# Editing a minibinder against a Micrococcaceae DUF4157 protein

An arginine stood at one end of the binding site on the target, a DUF4157 domain-containing protein from Micrococcaceae, placing a positive charge beside a largely helical surface rich in alanine and leucine. A 75-residue minibinder was edited against this site. All structures and binding effects described here came from computation, and none from experiment.

Target sequence: MSGMWKTRAALNWVNLSTLLGLAVARAARCPVDRGPHGLWLARDYPWAFPAGGAFTVGSVILARPGLSVESDPRLLAHEARHAAQYAACLGLPFLLFYGLCAAYSVWRTGSPALANPFERDAGLEAGGYIGPQDQDRF

Starting binder: KLLLKIFAIILAMQYYDHKLFLLEADAAEKKEEAEEKGEGAEEKKEEIEEEIEEKLEEYYEEFVSSVKEILESDQ

Structure prediction before any mutation:
């Protein structure tokens, strides 16, 4: 079971999404460390866009100052699933599909996450979009 | 036909990698709770590790079964 991440990591190098994520981290002057399951963890991300505490580009997870993804295993799992979504969607096309689904979710619910199938696949509670009491409602 | 089977196997690998992340997260929560309770914490942690290993075996069997089904499909 320990090698399951290797195909995702390889696909995100080949489709260039991990390279883009590392380029973003370097441009933002984020320190980058190796994470579990072939992930890269960039910390102290200073820019306002995208909104939220952490986000993923390819196999790179970028987190804002004061947030340690490794100390929040559920958040780590949530962002790691986005890395898998990049691989399944062949890299940057994921962003188009995610954007369309986010627009749909805003139209239905007022939130870019609550009806977005990519965010639901990654786990809405783990991503901080709902509390434990809200899971039954979605 | 072969490319579709390869893609399906890759998707299965990604699915079980996610299950491993969730298992690890659940285990970390349970171990932290055991640590907070103090006495008996090491015995409880050992129980959690045994549960994890049982789940790992279960996931492995499910993954192998999924791969066999994909390879035997008639598309």
């Amino acid at each position: 079971m320990s090698g399951m991440w290797k195909t995702r990591a390889a696909l995100n190098w080949v489709n260039l999404s991990t390279l883009l994520g590392l380029a973003v981290a370097r441009a933002a002057r984020c320190p980058v460390d190796r994470g579990p399951h072939g992930l890269w963890l960039a910390r102290d991300y200073p820019w306002a866009f995208p909104a939220g505490g952490a986000f993923t580009v390819g196999s790179v997870i970028l987190a804002r100052p004061g947030l340690s993804v490794e100390s929040d295993p559920r958040l780590l799992a949530h962002e790691a699933r986005h890395a898998a979504q990049y691989a399944a969607c062949l890299g940057l096309p994921f962003l188009l599909f995610y954007g369309l689904c986010a627009a749909y979710s805003v139209w239905r619910t007022g939130s870019p996450a609550l009806a977005n199938p990519f965010e639901r696949d990654a786990g809405l509670e783990a991503g901080g979009y709902i509390g434990p009491q809200d899971q039954d409602r979605f | 036909k072969l490319l579709l089977k390869i893609f399906a196997i890759i998707l299965a690998m990604q699915y079980y990698d996610h299950k491993l992340f969730l298992l690890e997260a659940d285990a970390a929560e349970k171990k932290e709770e055991a640590e907070e309770k103090g006495e008996g914490a090491e015995e409880k942690k050992e129980e959690i590790e045994e549960e994890i290993e049982e789940k790992l075996e279960e996931y492995y069997e499910e993954f192998v079964s999924s791969v066999k089904e994909i390879l035997e499909s008639d598309q």

The binder's first helix made most of the contacts, running from target M4 and T7 to the arginine, R74, while its second helix touched target M1 and M4. Each candidate was built from and compared with the template, the best design up to that point.

## L20→Y + F21→I + E29→V

Binder L20 rested against target M1, binder F21 sat among target H37, L39, L76, A77 and A80, and binder E29 formed a salt bridge with target R74. The candidate replacing all three ranked far lower. It had no reliable modelled placement, and this result alone could not separate the edits.

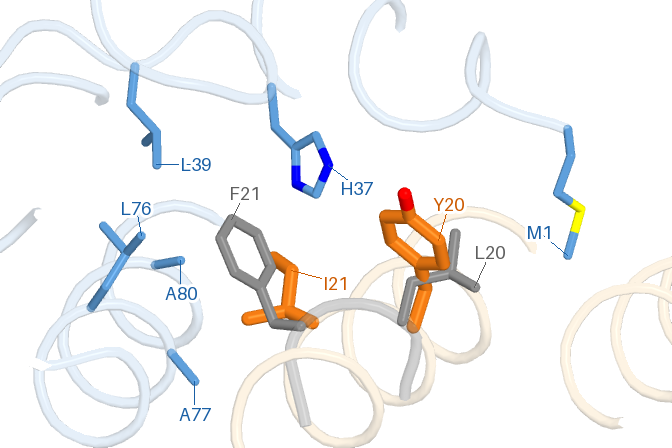
Binder F21→I and L20→Y near target M1, H37, L39, L76, A77 and A80, with old side chains gray, new ones orange and target residues blue. The close-ups each come from a single predicted structure, whose polar contacts are dashed; the text goes by what most predictions agree on, which may be fewer bonds.

## E29→V

Valine alone replaced binder E29, the charged partner of target R74. The result was a large predicted loss, with no dependable bound structure. Valine is short and uncharged, so losing the salt bridge was a likely cause, perhaps compounded by its low helix propensity.

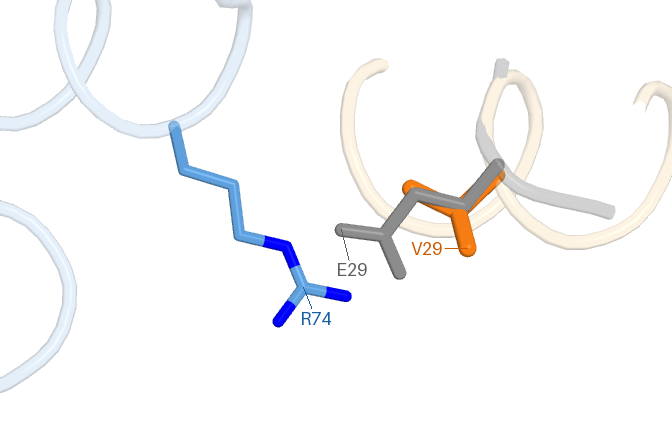
Binder E29→V beside target R74.

## Y60→D

Binder Y60, which lay against target M1 from the second helix, became aspartate. The edit was predicted to be neutral, and the template stayed unchanged. D60 still touched M1 and hydrogen-bonded to its backbone. Binder L56 also met M1, while binder L20 shifted from M1 to target H37 and binder E24 lost its hydrogen bond to H37. These changes may have offset one another.

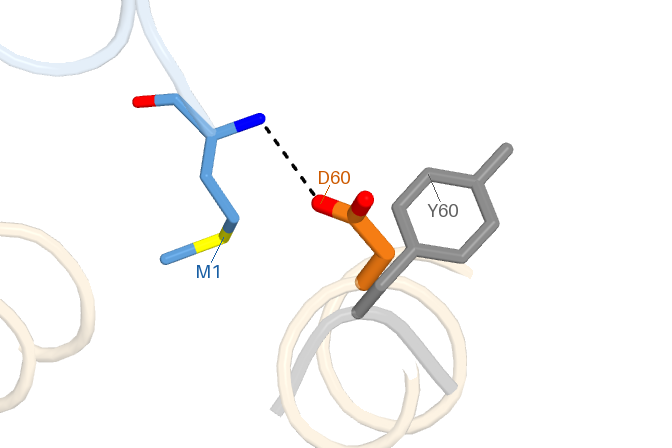
Binder Y60→D beside target M1.

## Q14→L

Binder Q14 touched target A84 and hydrogen-bonded through its own backbone to target R81. With leucine there, the candidate was expected to be a much weaker binder. It could not be placed with confidence, and the old contacts offered little explanation, since leucine retains the same backbone groups.

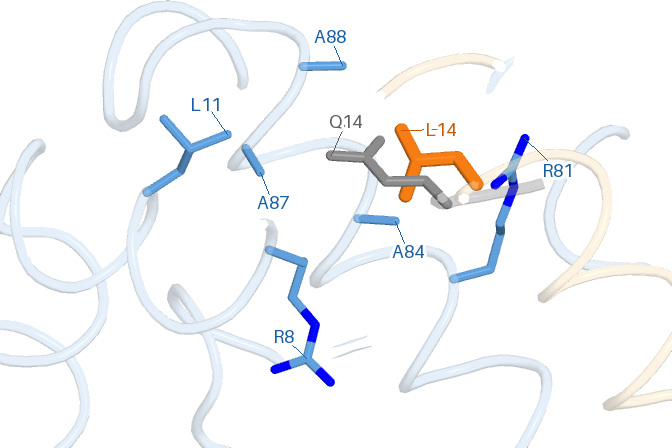
Binder Q14→L, laid onto the template's pose, near target R8, L11, R81, A84, A87 and A88.

## F21→W

Tryptophan replaced binder F21 in the mostly nonpolar patch formed by target H37, L39, L76, A77 and A80. This was predicted to weaken binding greatly. No trustworthy pose emerged, possibly because the larger double ring fitted poorly where phenylalanine had sat.

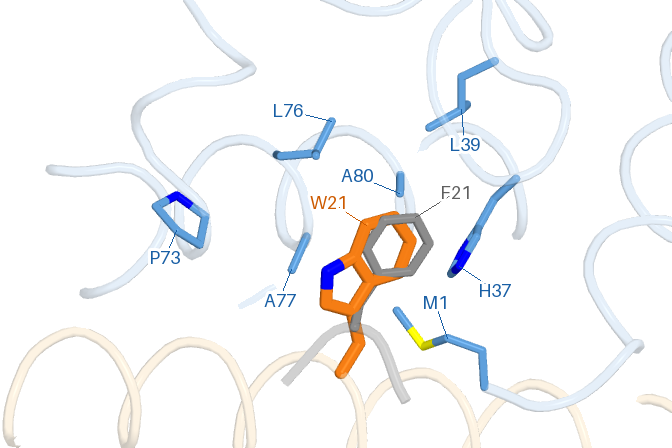
Binder F21→W among target M1, H37, L39, P73, L76, A77 and A80.

## F7→Y

Binder F7, which only grazed target A88, became tyrosine. The candidate ranked higher and became the template. Y7 formed a hydrogen bond to the backbone of A88. Tyrosine adds a hydroxyl to the same ring, which probably turned a marginal contact into a specific polar one.

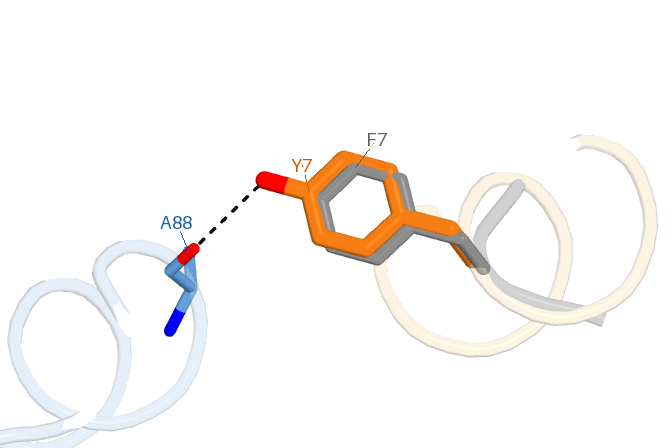
Binder F7→Y beside target A88.

## L20→Y

Binder L20, in contact with target M1, was changed to tyrosine. A predicted loss followed, and the edit was dropped. Y20 leaned on target H37 instead. Binder I10 and Y16 gained contacts with target T7 and M4, respectively, while binder D17 lost its contact with M4. The bulkier ring may have nudged the helix into a less favorable fit.

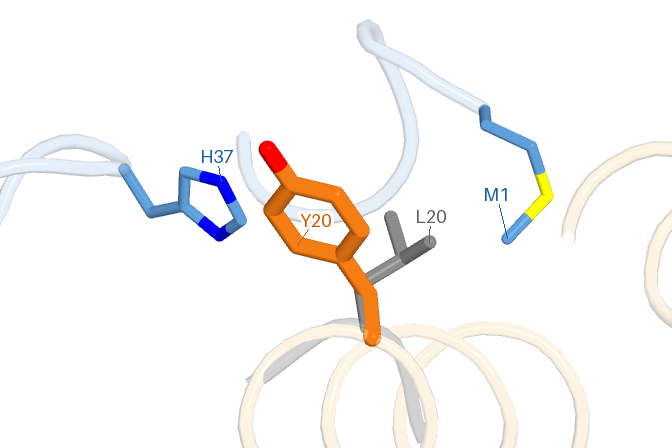
Binder L20→Y with target M1 and H37.

## Y7→I + Q14→Y + L56→I

In the template, binder Y7 bonded to the backbone of target A88, binder Q14 met target R81 and A84, and binder L56 brushed target M1. Editing them together was predicted to be strongly deleterious, and the bound arrangement was uncertain. Loss of the hydroxyl at position 7 or crowding at position 14 could have contributed, but neither was isolated.

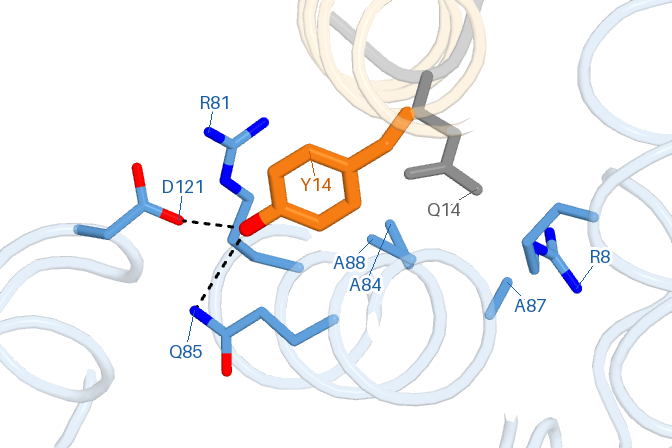
Binder Q14→Y near target R8, R81, A84, Q85, A87, A88 and D121.

## Y7→I + F21→Y + L22→I

This candidate altered binder Y7, the partner of target A88, along with binder F21 in the nonpolar patch and binder L22, which lightly touched target R74 and A77. It ranked far below the template and gave no reliable pose. The edits removed a hydrogen-bonding hydroxyl and introduced another where burial might be costly, though their individual effects remained unknown.

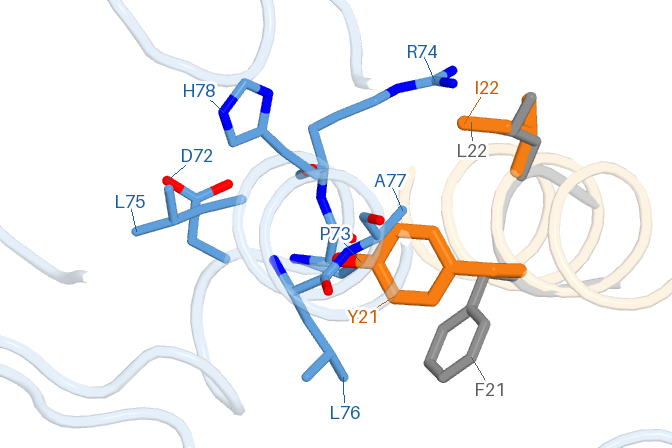
Binder F21→Y and L22→I, laid onto the template's pose, along target D72 through H78.

## M13→I + F21→I + L22→Q

Binder M13 lay against target M4 and T7, binder F21 occupied the patch around target L76, and binder L22 skimmed target R74 and A77. Their replacement brought a large predicted loss. The complex could not be modelled confidently. Branched isoleucines may have lacked methionine's reach and phenylalanine's flat face, but no single edit could be blamed.

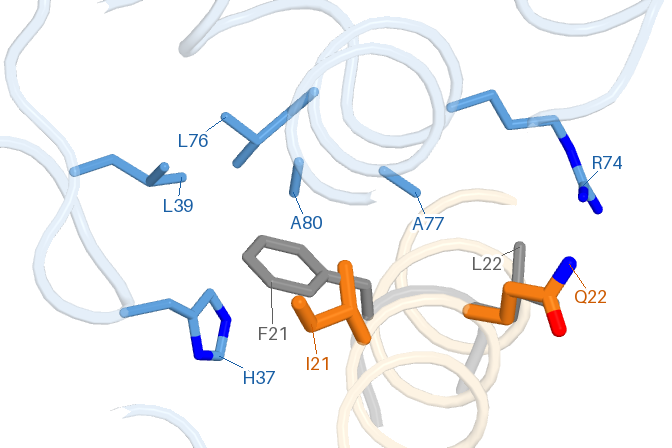
Binder F21→I and L22→Q with target H37, L39, R74, L76, A77 and A80.

## Y16→L + L22→I + E29→Q

Binder Y16 made only a glancing contact with target M1, as binder L22 did with target R74 and A77, whereas binder E29 paired with the charge of R74. The edited design was expected to be a far weaker binder, and its placement was unresolved. Glutamine cannot form glutamate's salt bridge, a plausible cause, although the other edits may also have mattered.

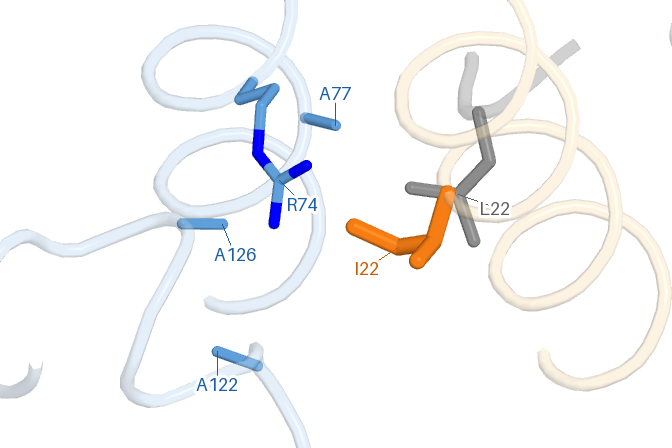
Binder L22→I near target R74, A77, A122 and A126.

## Q14→K

Lysine replaced binder Q14 next to target R81 and A84. The edit was predicted to weaken binding sharply. No dependable contacts could be read, but a positive charge near target R8 and R81 may have been repelled.

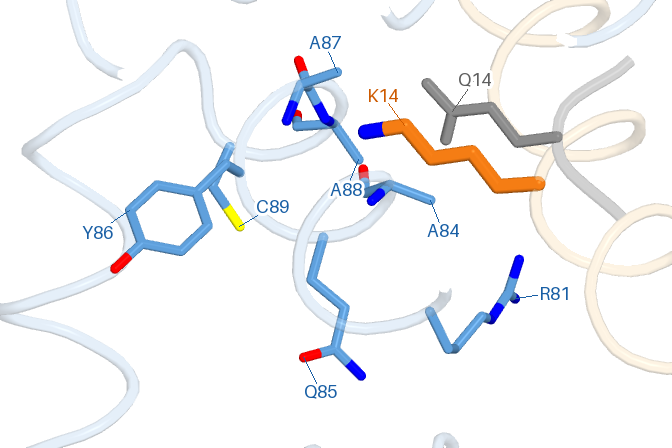
Binder Q14→K, laid onto the template's pose, near target R81 and A84 through C89.

## E29→V with Y7 in place

Binder E29, still bridged to target R74, was again changed to valine, now in the template carrying Y7. This candidate ranked lower and was set aside. V29 scarcely reached R74, and binder M13 lost its contacts with target M4 and T7, while binder I10 picked up T7. The salt bridge may therefore have helped seat distant parts of the helix.

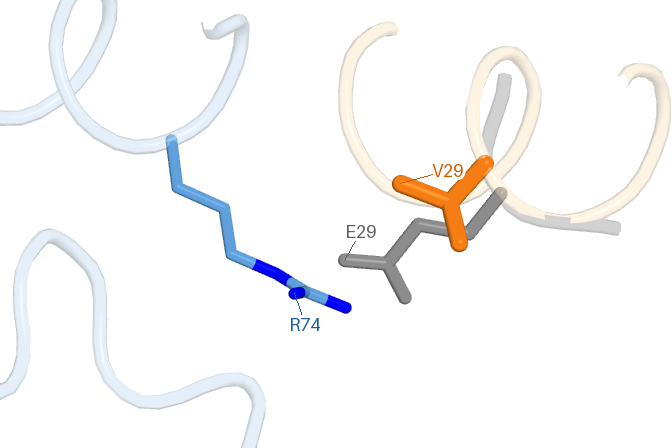
Binder E29→V next to target R74.

## H18→M

Binder H18, resting against target A77 and R81, became methionine. The change was predicted to be highly deleterious and left no credible pose. A flexible chain may have been a poor substitute for the compact, polar ring.

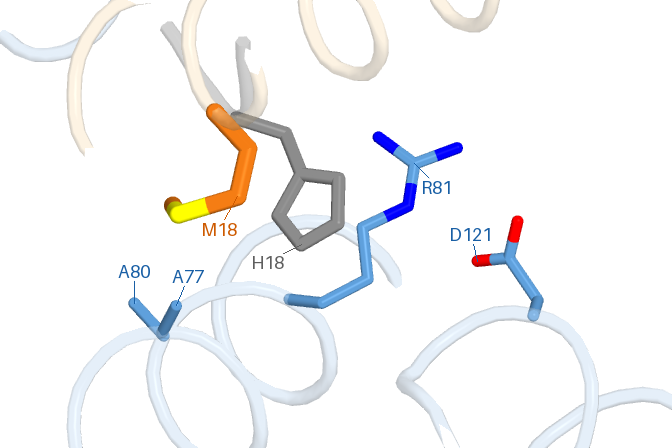
Binder H18→M with target A77, A80, R81 and D121.

## Q14→L + D17→E + Y60→D

Binder Q14 contacted target R81 and A84, and binder Y60 lay on target M1. Binder D17 touched target M4 and W5 and hydrogen-bonded to target H37. Together the edits gave a predicted gain, and all three entered the template.

L14 kept the backbone hydrogen bond to R81 and nestled against target R8, A84, A87 and A88. E17 retained M4 and W5 but exchanged the H37 bond for packing and a salt bridge with R8. D60 touched M1 and bonded to its backbone. Elsewhere, binder L20 and E24 settled against H37 and binder A28 against target P73, while binder I10 and L20 left target L11 and M1, respectively.

On the starting design, Q14→L alone had ranked far lower and Y60→D about the same, so context evidently mattered. The longer glutamate may have held R8 where leucine could pack against it. However, D17→E was never tried alone, and Y7 was now present too.

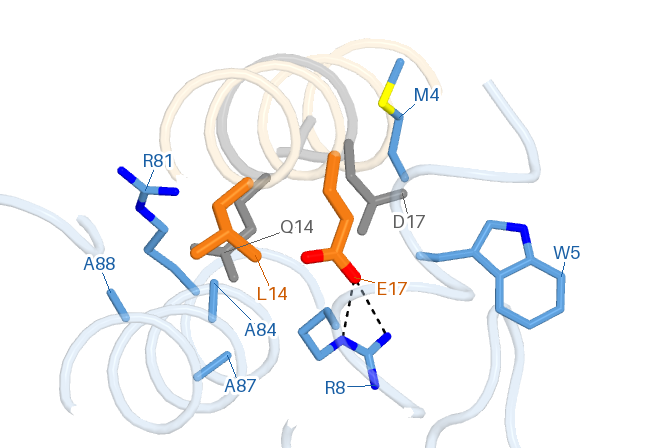
Binder Q14→L and D17→E with target M4, W5, R8, R81, A84, A87 and A88.

## K1→Q

Glutamine replaced binder K1, a terminal loop residue with no persistent target contact. The edit was predicted to be beneficial and was kept. Q1 made no lasting contact either, so the interface did not explain the gain.

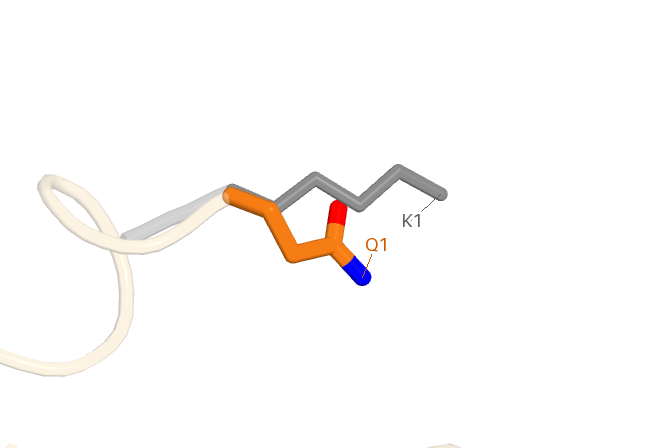
Binder K1→Q, with no target residue near enough to be drawn.

## K1→Q + F7→Y + Q14→L + D17→E + Y60→D

The best design overall carried these five edits. It ranked far higher than the starting binder, and its interface was predicted with confidence.

Final binder: QLLLKIYAIILAMLYYEHKLFLLEADAAEKKEEAEEKGEGAEEKKEEIEEEIEEKLEEYDEEFVSSVKEILESDQ

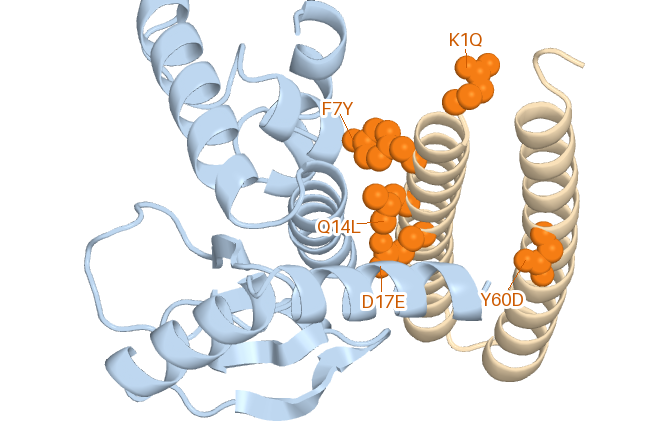
The whole final complex, with the target pale blue, the binder pale orange and the side chains that differ from the start as orange spheres.

## What the target wanted from a binder

The predictions favored a helix with a largely nonpolar contact face and acidic side chains within reach of the target's arginines. Binder F21 occupied the patch around target L39, L76 and A80, with binder H18 against target R81 and binder M13 against target M4 and T7. Binder D26 and E29 paired with target R74, and binder Y7 supplied a hydrogen bond to the backbone of target A88.

Leucine at binder position 14 and glutamate at 17 were favored around target R8, but only as part of a combination. Binder position 60 accepted either tyrosine or aspartate beside target M1, and glutamine was preferred to lysine at binder position 1 for no evident reason.

The predictions disfavored binders with tryptophan at 21, tyrosine at 20, methionine at 18, valine at 29, or lysine or an unaccompanied leucine at 14. Every candidate that replaced binder F21 or removed the charge of binder E29 ranked lower, though several carried other edits as well.